# Editing a minibinder against a DUF3168 protein

Our target was a DUF3168 domain-containing protein from Azospirillum.

Target sequence: MTTPAGRPCPLIRLYRSLDAMLLHALLKQVEAGGLGTEGESLFLGRAPQETVAGSVFLPRGGSRRDYAQGLRRLSFQVRTHDPDYLAGEAKALAIADALTLRATPAGSCFVTLCLPQHEPLMPHDEAASAFTFIVNYRADWRVA

Starting binder: MDEIFEILRDLARRLKREGLPVYLYRDENGEPFLILPEEALRYMLRNFFGIESTDPGVYPVEIDGRRYKLVVSYTSAEFDEEYFIEID

Here is the predicted structure of the unmutated complex.
């Protein structure tokens, strides 16, 4: 579908935050890869308490940069929870593969580069009824 | 998600009351957006938000006491008018 006469036409989107916009676009990449469903096993910010297995996308610390020409960087984390150790680890690795992106359009974002920063980490949590696998990422991106 | 859709729909309704063309649409991920000519964009940015520029970019805006990021981009993508969402 193209705009009339091939001339670029204004398009308006609205977001609570740009980090959330990018994280949602990345969540949809994971969903398209068959690694979960938004609202059921893929979540931004937090999962409902009843969630048994799933992955949560969190903006993470480190530096944010103001960007010339619209280029931006976000450090973020995906936490994958599963009562089955092997299934959880496999899911975290599969998500890391799905989020290894170069020059990729994703919704209203253009992801220049997104890379997992390490293999999944399992935090110490003696009280947890499920295993948690953490992968940190860095994404370079711009509004498309 | 309903919050953003309702805000965009309200902005579109306000523009239509001024006689300006505007179309509300959802992308393949269900995210809502507006398509409008630059004249309508300029009117909205100036009169609703006090913004004089229509350059592509991110504009902080306040709507009903809450802060949002209004993202302006320009697209050559084709949008089928049959699938535009009715605004009233």
């Amino acid at each position: 579908m193209t705009t009339p006469a091939g001339r670029p036409c204004p398009l308006i989107r609205l977001y609570r935050s740009l980090d959330a916009m990018l994280l949602h676009a990345l969540l949809k990449q994971v969903e398209a890869g068959g690694l979960g469903t938004e609202g059921e096993s893929l979540f931004l910010g937090r999962a409902p308490q009843e969630t048994v297995a799933g992955s949560v996308f969190l903006p993470r610390g480190g530096s944010r940069r103001d960007y010339a020409q619209g280029l931006r960087r976000l450090s973020f984390q995906v936490r994958t929870h599963d009562p089955d150790y092997l299934a959880g680890e496999a899911k975290a690795l599969a998500i890391a593969d799905a989020l290894t992106l170069r020059a990729t359009p994703a919704g209203s974002c253009f992801v220049t580069l997104c890379l997992p920063q390490h293999e999944p980490l399992m935090p110490h949590d003696e009280a947890a009824s499920a295993f948690t696998f953490i992968v940190n990422y860095r994404a370079d991106w711009r509004v498309a | 998600m309903d919050e953003i859709f309702e805000i965009l729909r309200d902005l579109a309704r306000r523009l239509k009351r001024e006689g300006l063309p505007v179309y509300l649409y959802r992308d393949e991920n269900g995210e809502p957006f507006l398509i409008l000519p630059e004249e309508a964009l300029r009117y909205m940015l100036r009169n609703f938000f006090g913004i004089e520029s229509t350059d592509p970019g991110v504009y902080p805006v306040e709507i009903d006491g809450r802060r949002y990021k209004l993202v302006v981009s320009y697209t050559s993508a084709e949008f089928d008018e049959e699938y535009f969402i009715e605004i009233d």

Every structure and change in binding here was computed, not measured.

## The paired strands and their neighbours

We began with L36T, E38M and A77S, and that binder was predicted to be a comparable hit to the starting design, our first template. Binder strand residue 36 kept its backbone hydrogen bond to target P10, while its packing shifted to target I12. The binder's M38 now leaned on that proline, perhaps compensating, and S77 only grazed the target.

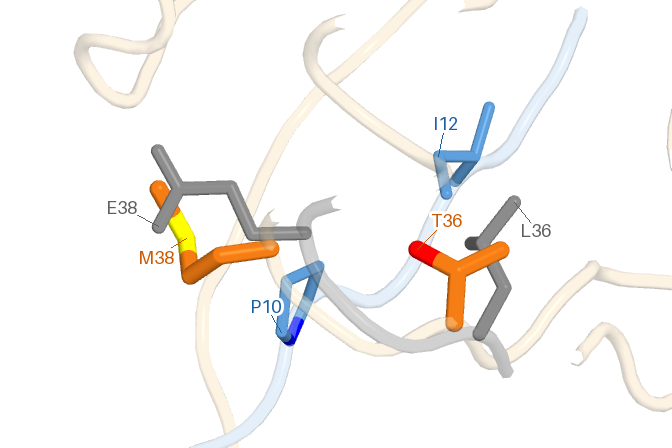
L36T and E38M near target P10 and I12, with old side chains gray, new ones orange and target residues blue. Each close-up shows one of several predicted models, with close polar atoms joined by dashes; the text counts only contacts that most of the models share.

With P32I and L34M adopted, the target was expected to be held about equally tightly. The binder's M34 kept the backbone bond to target I12, and I32 made no lasting contact. Binder D27 lost its salt bridge to target R13 at no evident cost.

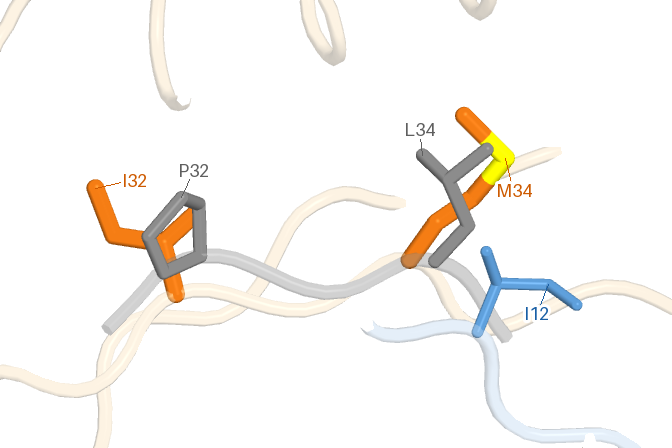
L34M and P32I beside target I12.

Provided E28R and K69Y were present, the binder's predicted hold tightened greatly, and both entered the template. Like the lysine, binder Y69 bonded to the backbone of target Y15 and lay against target S17 and L18. A ring plausibly covered that partly hydrophobic patch better than a charged chain. Binder R28 only brushed target T37 and E40, though this variant could not separate the two edits.

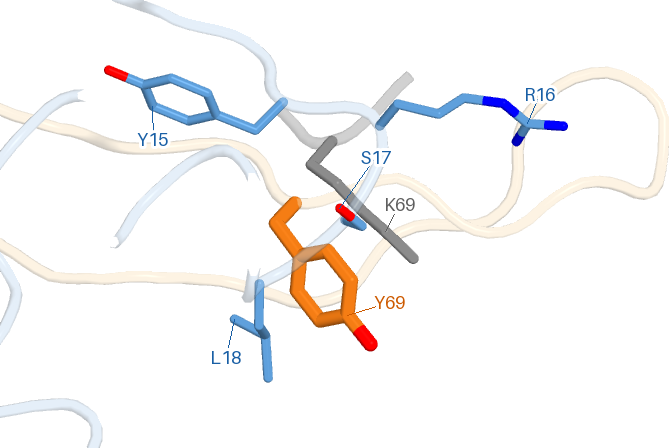
K69Y alongside target Y15, R16, S17 and L18.

A binder with I4K and S73K was modelled as a comparable hit to the template. Its K4 still rested on target L14, presumably through lysine's hydrocarbon stem, and K73 kept the backbone bond to target L11.

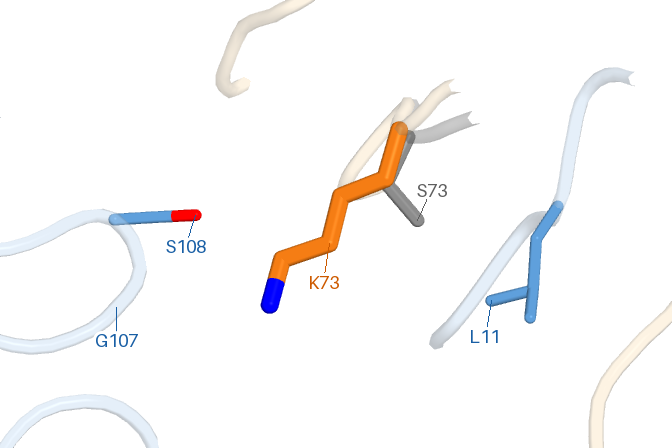
S73K with target L11, G107 and S108.

With L36F, R66F and Y69F adopted, the target was predicted to be held far more weakly. Binder F69 kept the tyrosine's contacts, and F66 still lay on target R16. The bulkier F36 reached target I12 while binder L41 and V72 lost it, and binder R67 lost its backbone hydrogen bond to target R16. Crowding was one possible explanation, but no edit was isolated.

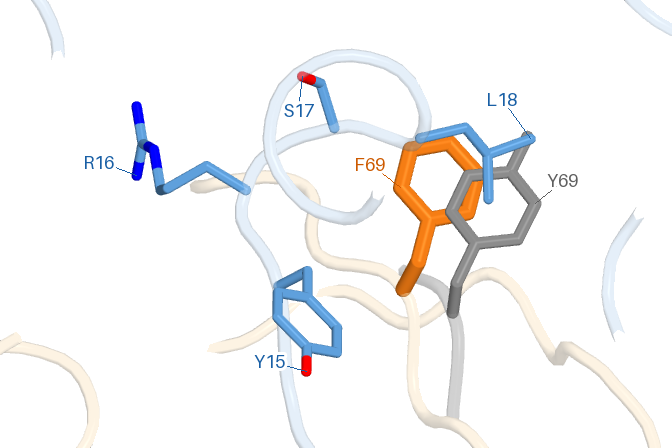
Y69F beside target Y15 through L18.

## The loops and the edges of the interface

Given Y23E, D27Y and S76T, the computed hold tightened, and all three joined the template. Binder D27 had no stable partner by then, whereas tyrosine settled against target E38 and G39, an acidic stretch that might prefer a neutral ring. The binder's T76, with its extra methyl, met target P8 more fully, while E23 gave up the old tyrosine's contact with target M1. Any of these could have contributed.

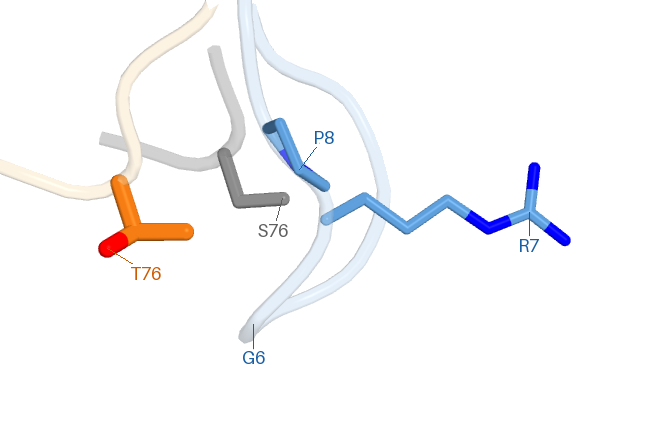
S76T next to target G6, R7 and P8.

The variant with R28K and E31F was a comparable hit in the prediction. Binder K28 stayed on target P48 and added a salt bridge to target E50, and F31 touched target Y15 as well as L44. Meanwhile, binder M44 lost target I12. New contacts, you see, did not guarantee a gain.

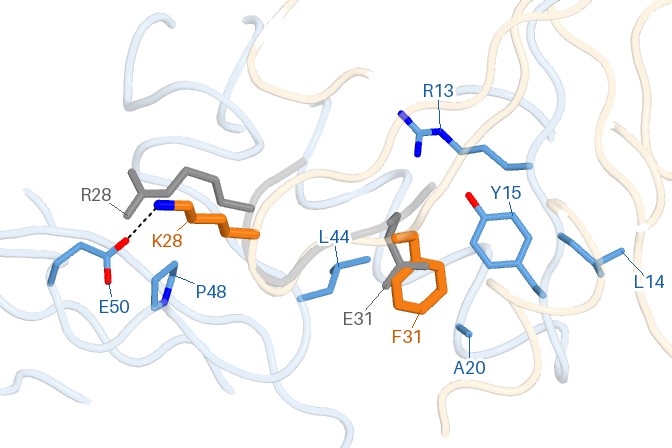
E31F and R28K among target residues including Y15, L44, P48 and E50.

Were E38W and S73V adopted, the target was expected to be held about as tightly. Even tryptophan at binder position 38 merely skimmed target P10, and V73 preserved the backbone bond to target L11.

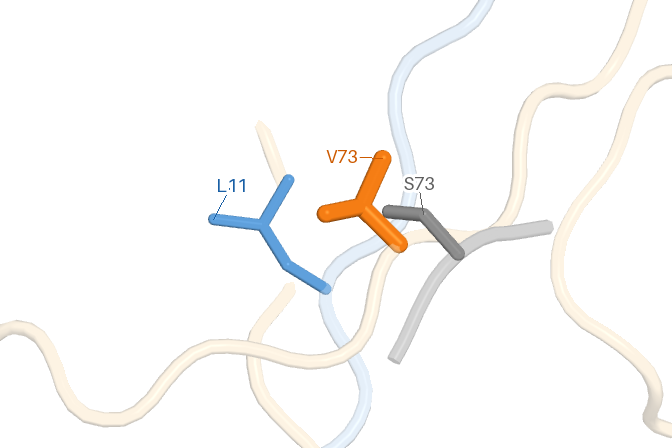
S73V beside target L11.

With E38R and E82A present, the predicted hold loosened sharply, and the binder could not be placed reliably. Its E38 had hardly touched target P10 and its E82 had no regular partner, so the contacts did not explain this. The shift toward positive charge may have mattered.

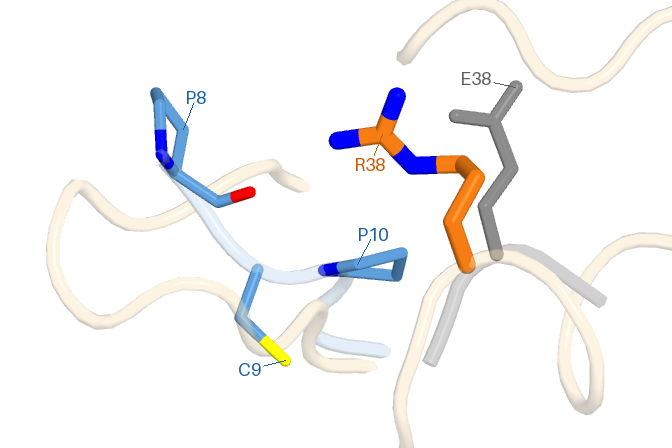
E38R, laid onto the template's pose, near target P8, C9 and P10.

A binder carrying Y27E and F33I was computed to be a comparable hit. Its residue 27 traded packing on target E38 and G39 for a salt bridge with target R13, perhaps an even exchange. Binder I33 still covered target L11 and R13, so a ring seemed dispensable there.

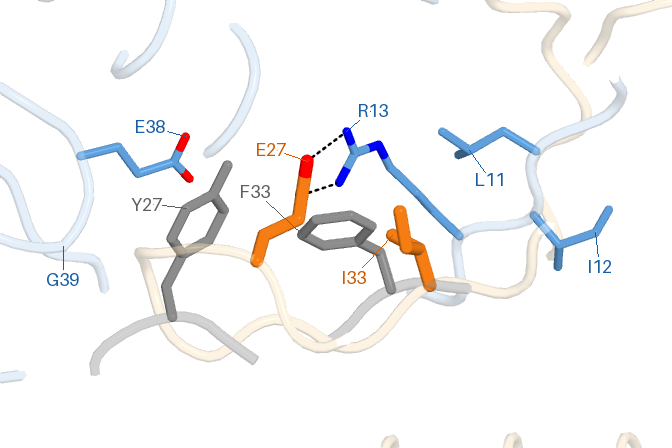
F33I and Y27E with target L11, I12, R13, E38 and G39.

## The fourth strand and the loop near target P48

With Y69K and E82S adopted, the target was predicted to be held much more weakly. Binder K69 kept its backbone bond and its contact with target L18, but no longer covered target S17. Position 82 had no steady contact before or after. That pointed toward the lost ring, although both variants that removed binder E82 fared badly.

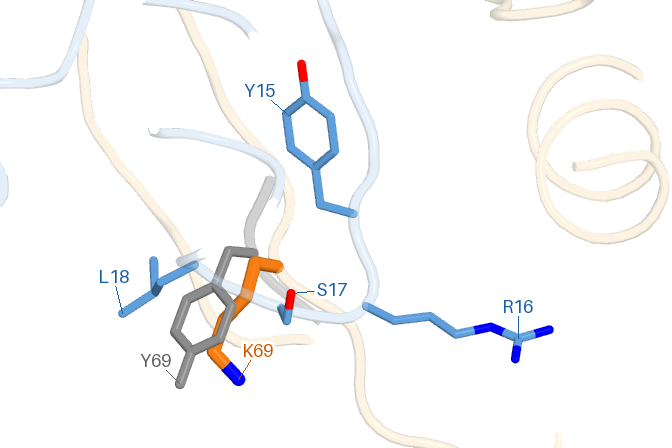
Y69K alongside target Y15 through L18.

When L36F and Y69L were present, the modelled hold loosened. Binder L69 still reached target S17 and L18. Once again F36 moved onto target I12 as binder L41 and V72 left it, which supported the crowding idea without clearing the leucine.

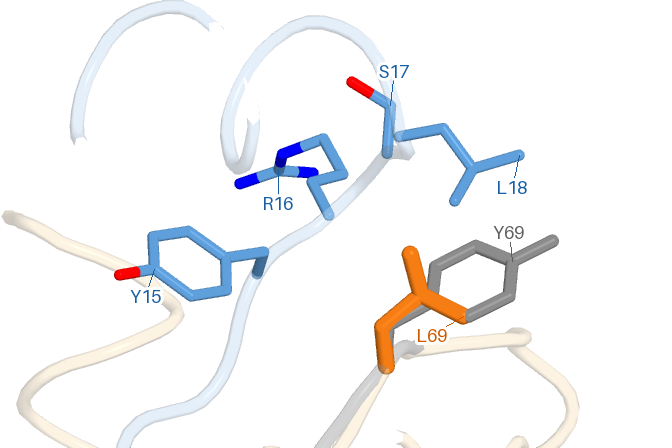
Y69L near target Y15, R16, S17 and L18.

The binder with E38Q and L70R was predicted to be a far weaker hit, with no dependable bound arrangement. Its L70 had nestled against target I12 and L14, while its E38 was peripheral. Forcing a charge between those hydrophobic side chains seemed the likelier problem.

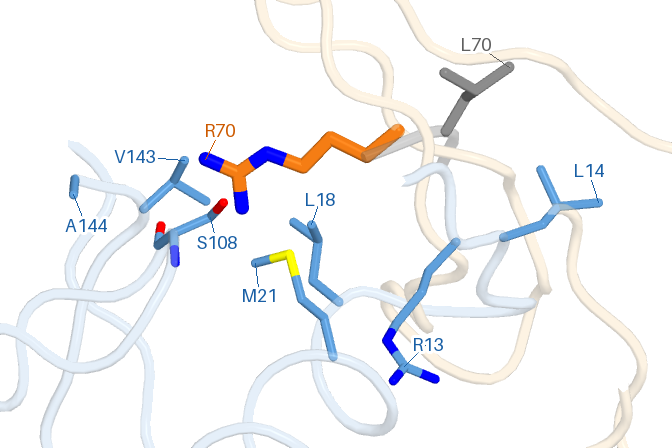
L70R, laid onto the template's pose, with target residues including R13, L14, L18, M21 and V143.

Were Y68L and Y69F adopted, the target was expected to be held about equally tightly. Binder L68 kept target L14 but let go of target R16, and F69 retained the tyrosine's contacts. Neither hydroxyl appeared essential.

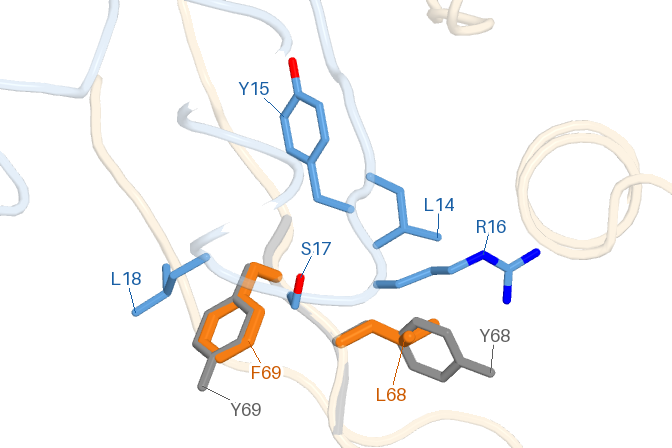
Y69F and Y68L beside target L14 through L18.

Provided R28A and P32V were present, the predicted hold stayed about level. Alanine gave up target P48, and V32 only grazed target I12 and R13. The binder's R28 thus looked dispensable here, suggesting that K69Y had mattered more in the earlier pair.

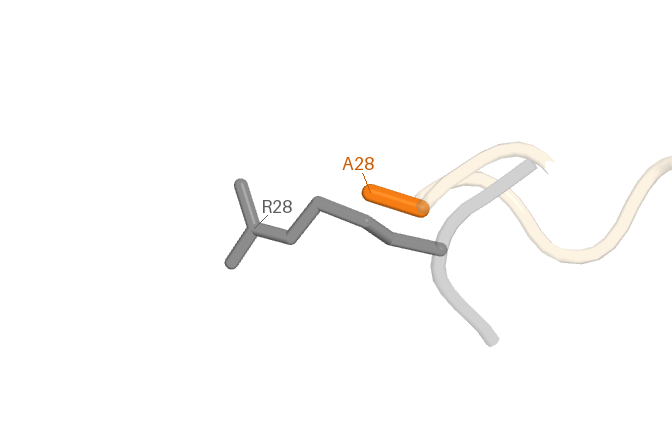
R28A, with the old binder laid onto the new pose and no target residue close enough to draw.

A variant with R28K and Y68Q was also a comparable hit by computation. Binder K28 swapped target P48 for a salt bridge to target E50, and Q68 touched target L14 but no longer R16. Both positions seemed forgiving.

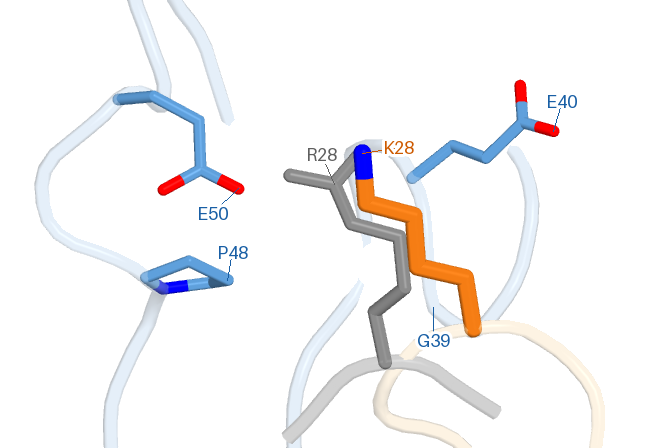
R28K near target G39, E40, P48 and E50.

With I4W, Y69L and Y83K adopted, the target was predicted to be held far more weakly. Binder W4 kept target R16 but lost L14, and binder L69 kept target L18 but lost S17. The binder's residue 83 stayed at the margin, by target E40. Poorer coverage of the target strand was a reasonable inference, though we could not apportion the blame.

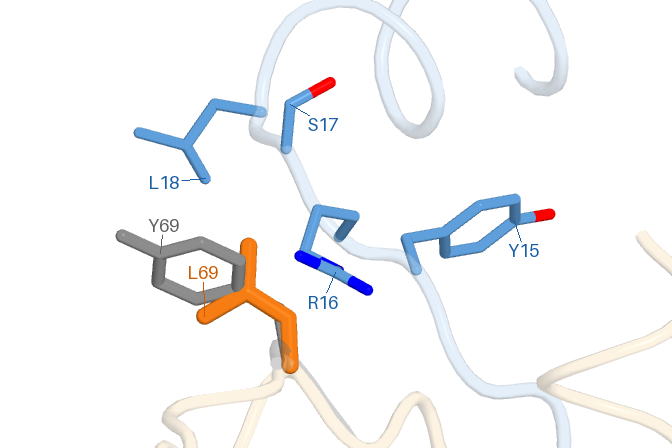
Y69L with target Y15 through L18.

Provided Y69F and S73E were present, the predicted hold tightened, and both entered the template. Binder F69 retained target S17 and L18, while E73 added packing against target L11 to its backbone bond, presumably through its methylene groups. Farther off, binder Y27 gained a hydrogen bond to target E40, and binder N29 paired with the backbone of target G39. Since Y69F had also appeared in level and weaker variants, S73E or the combination seemed the likelier source.

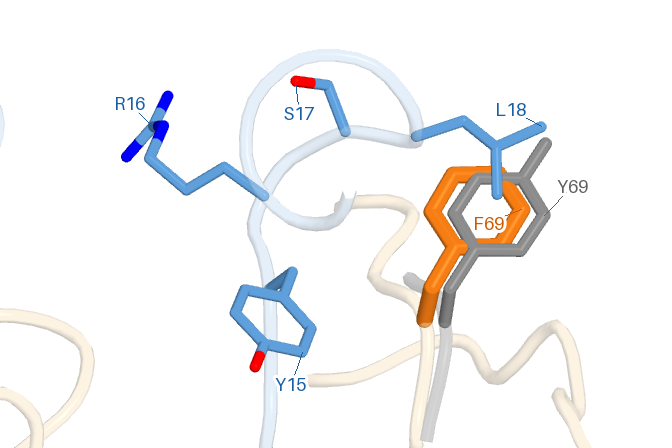
Y69F next to target Y15, R16, S17 and L18.

## The whole interface

That variant was the best overall, predicted to bind far better than the start through a confidently modelled interface. It carried Y23E, D27Y, E28R, K69F, S73E and S76T.

Final binder: MDEIFEILRDLARRLKREGLPVELYRYRNGEPFLILPEEALRYMLRNFFGIESTDPGVYPVEIDGRRYFLVVEYTTAEFDEEYFIEID

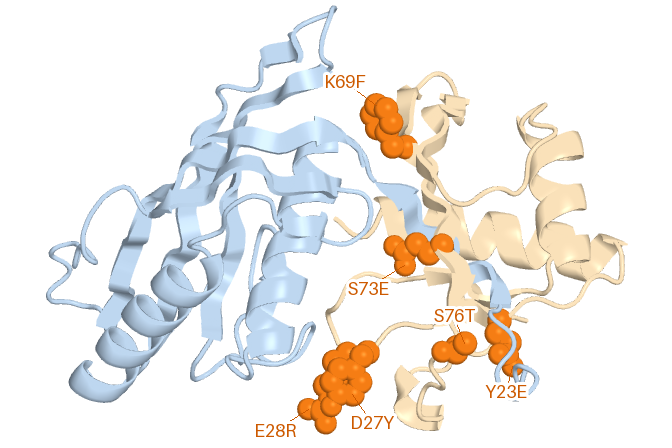
The final complex, with the target pale blue, the binder pale orange and side chains that differ from the start as orange spheres.

So what did this target want? The predictions favored two binder strands pairing with the target's backbone from C9 to Y15, through positions 34 and 36 on one side and 69, 71, 73 and 75 on the other. Hydrophobic side chains surrounded that pairing, with binder L41, M44, L70 and V72 on target I12, and binder I4, I7, L8 and I63 on target L14.

At binder position 69, the predictions favored an aromatic ring over target S17 and L18. They also favored, always alongside other edits, binder E73 against target L11, T76 against target P8, and Y27 by the target's acidic loop. Binder positions 28, 33 and 68 tolerated quite different side chains.

The edits to avoid, each seen only in combination, were phenylalanine at binder position 36, tryptophan at 4, lysine or leucine at 69, arginine at 38 or 70, and removal of E82. Above all, the predictions favored keeping the paired strands snugly packed, with a ring at 69.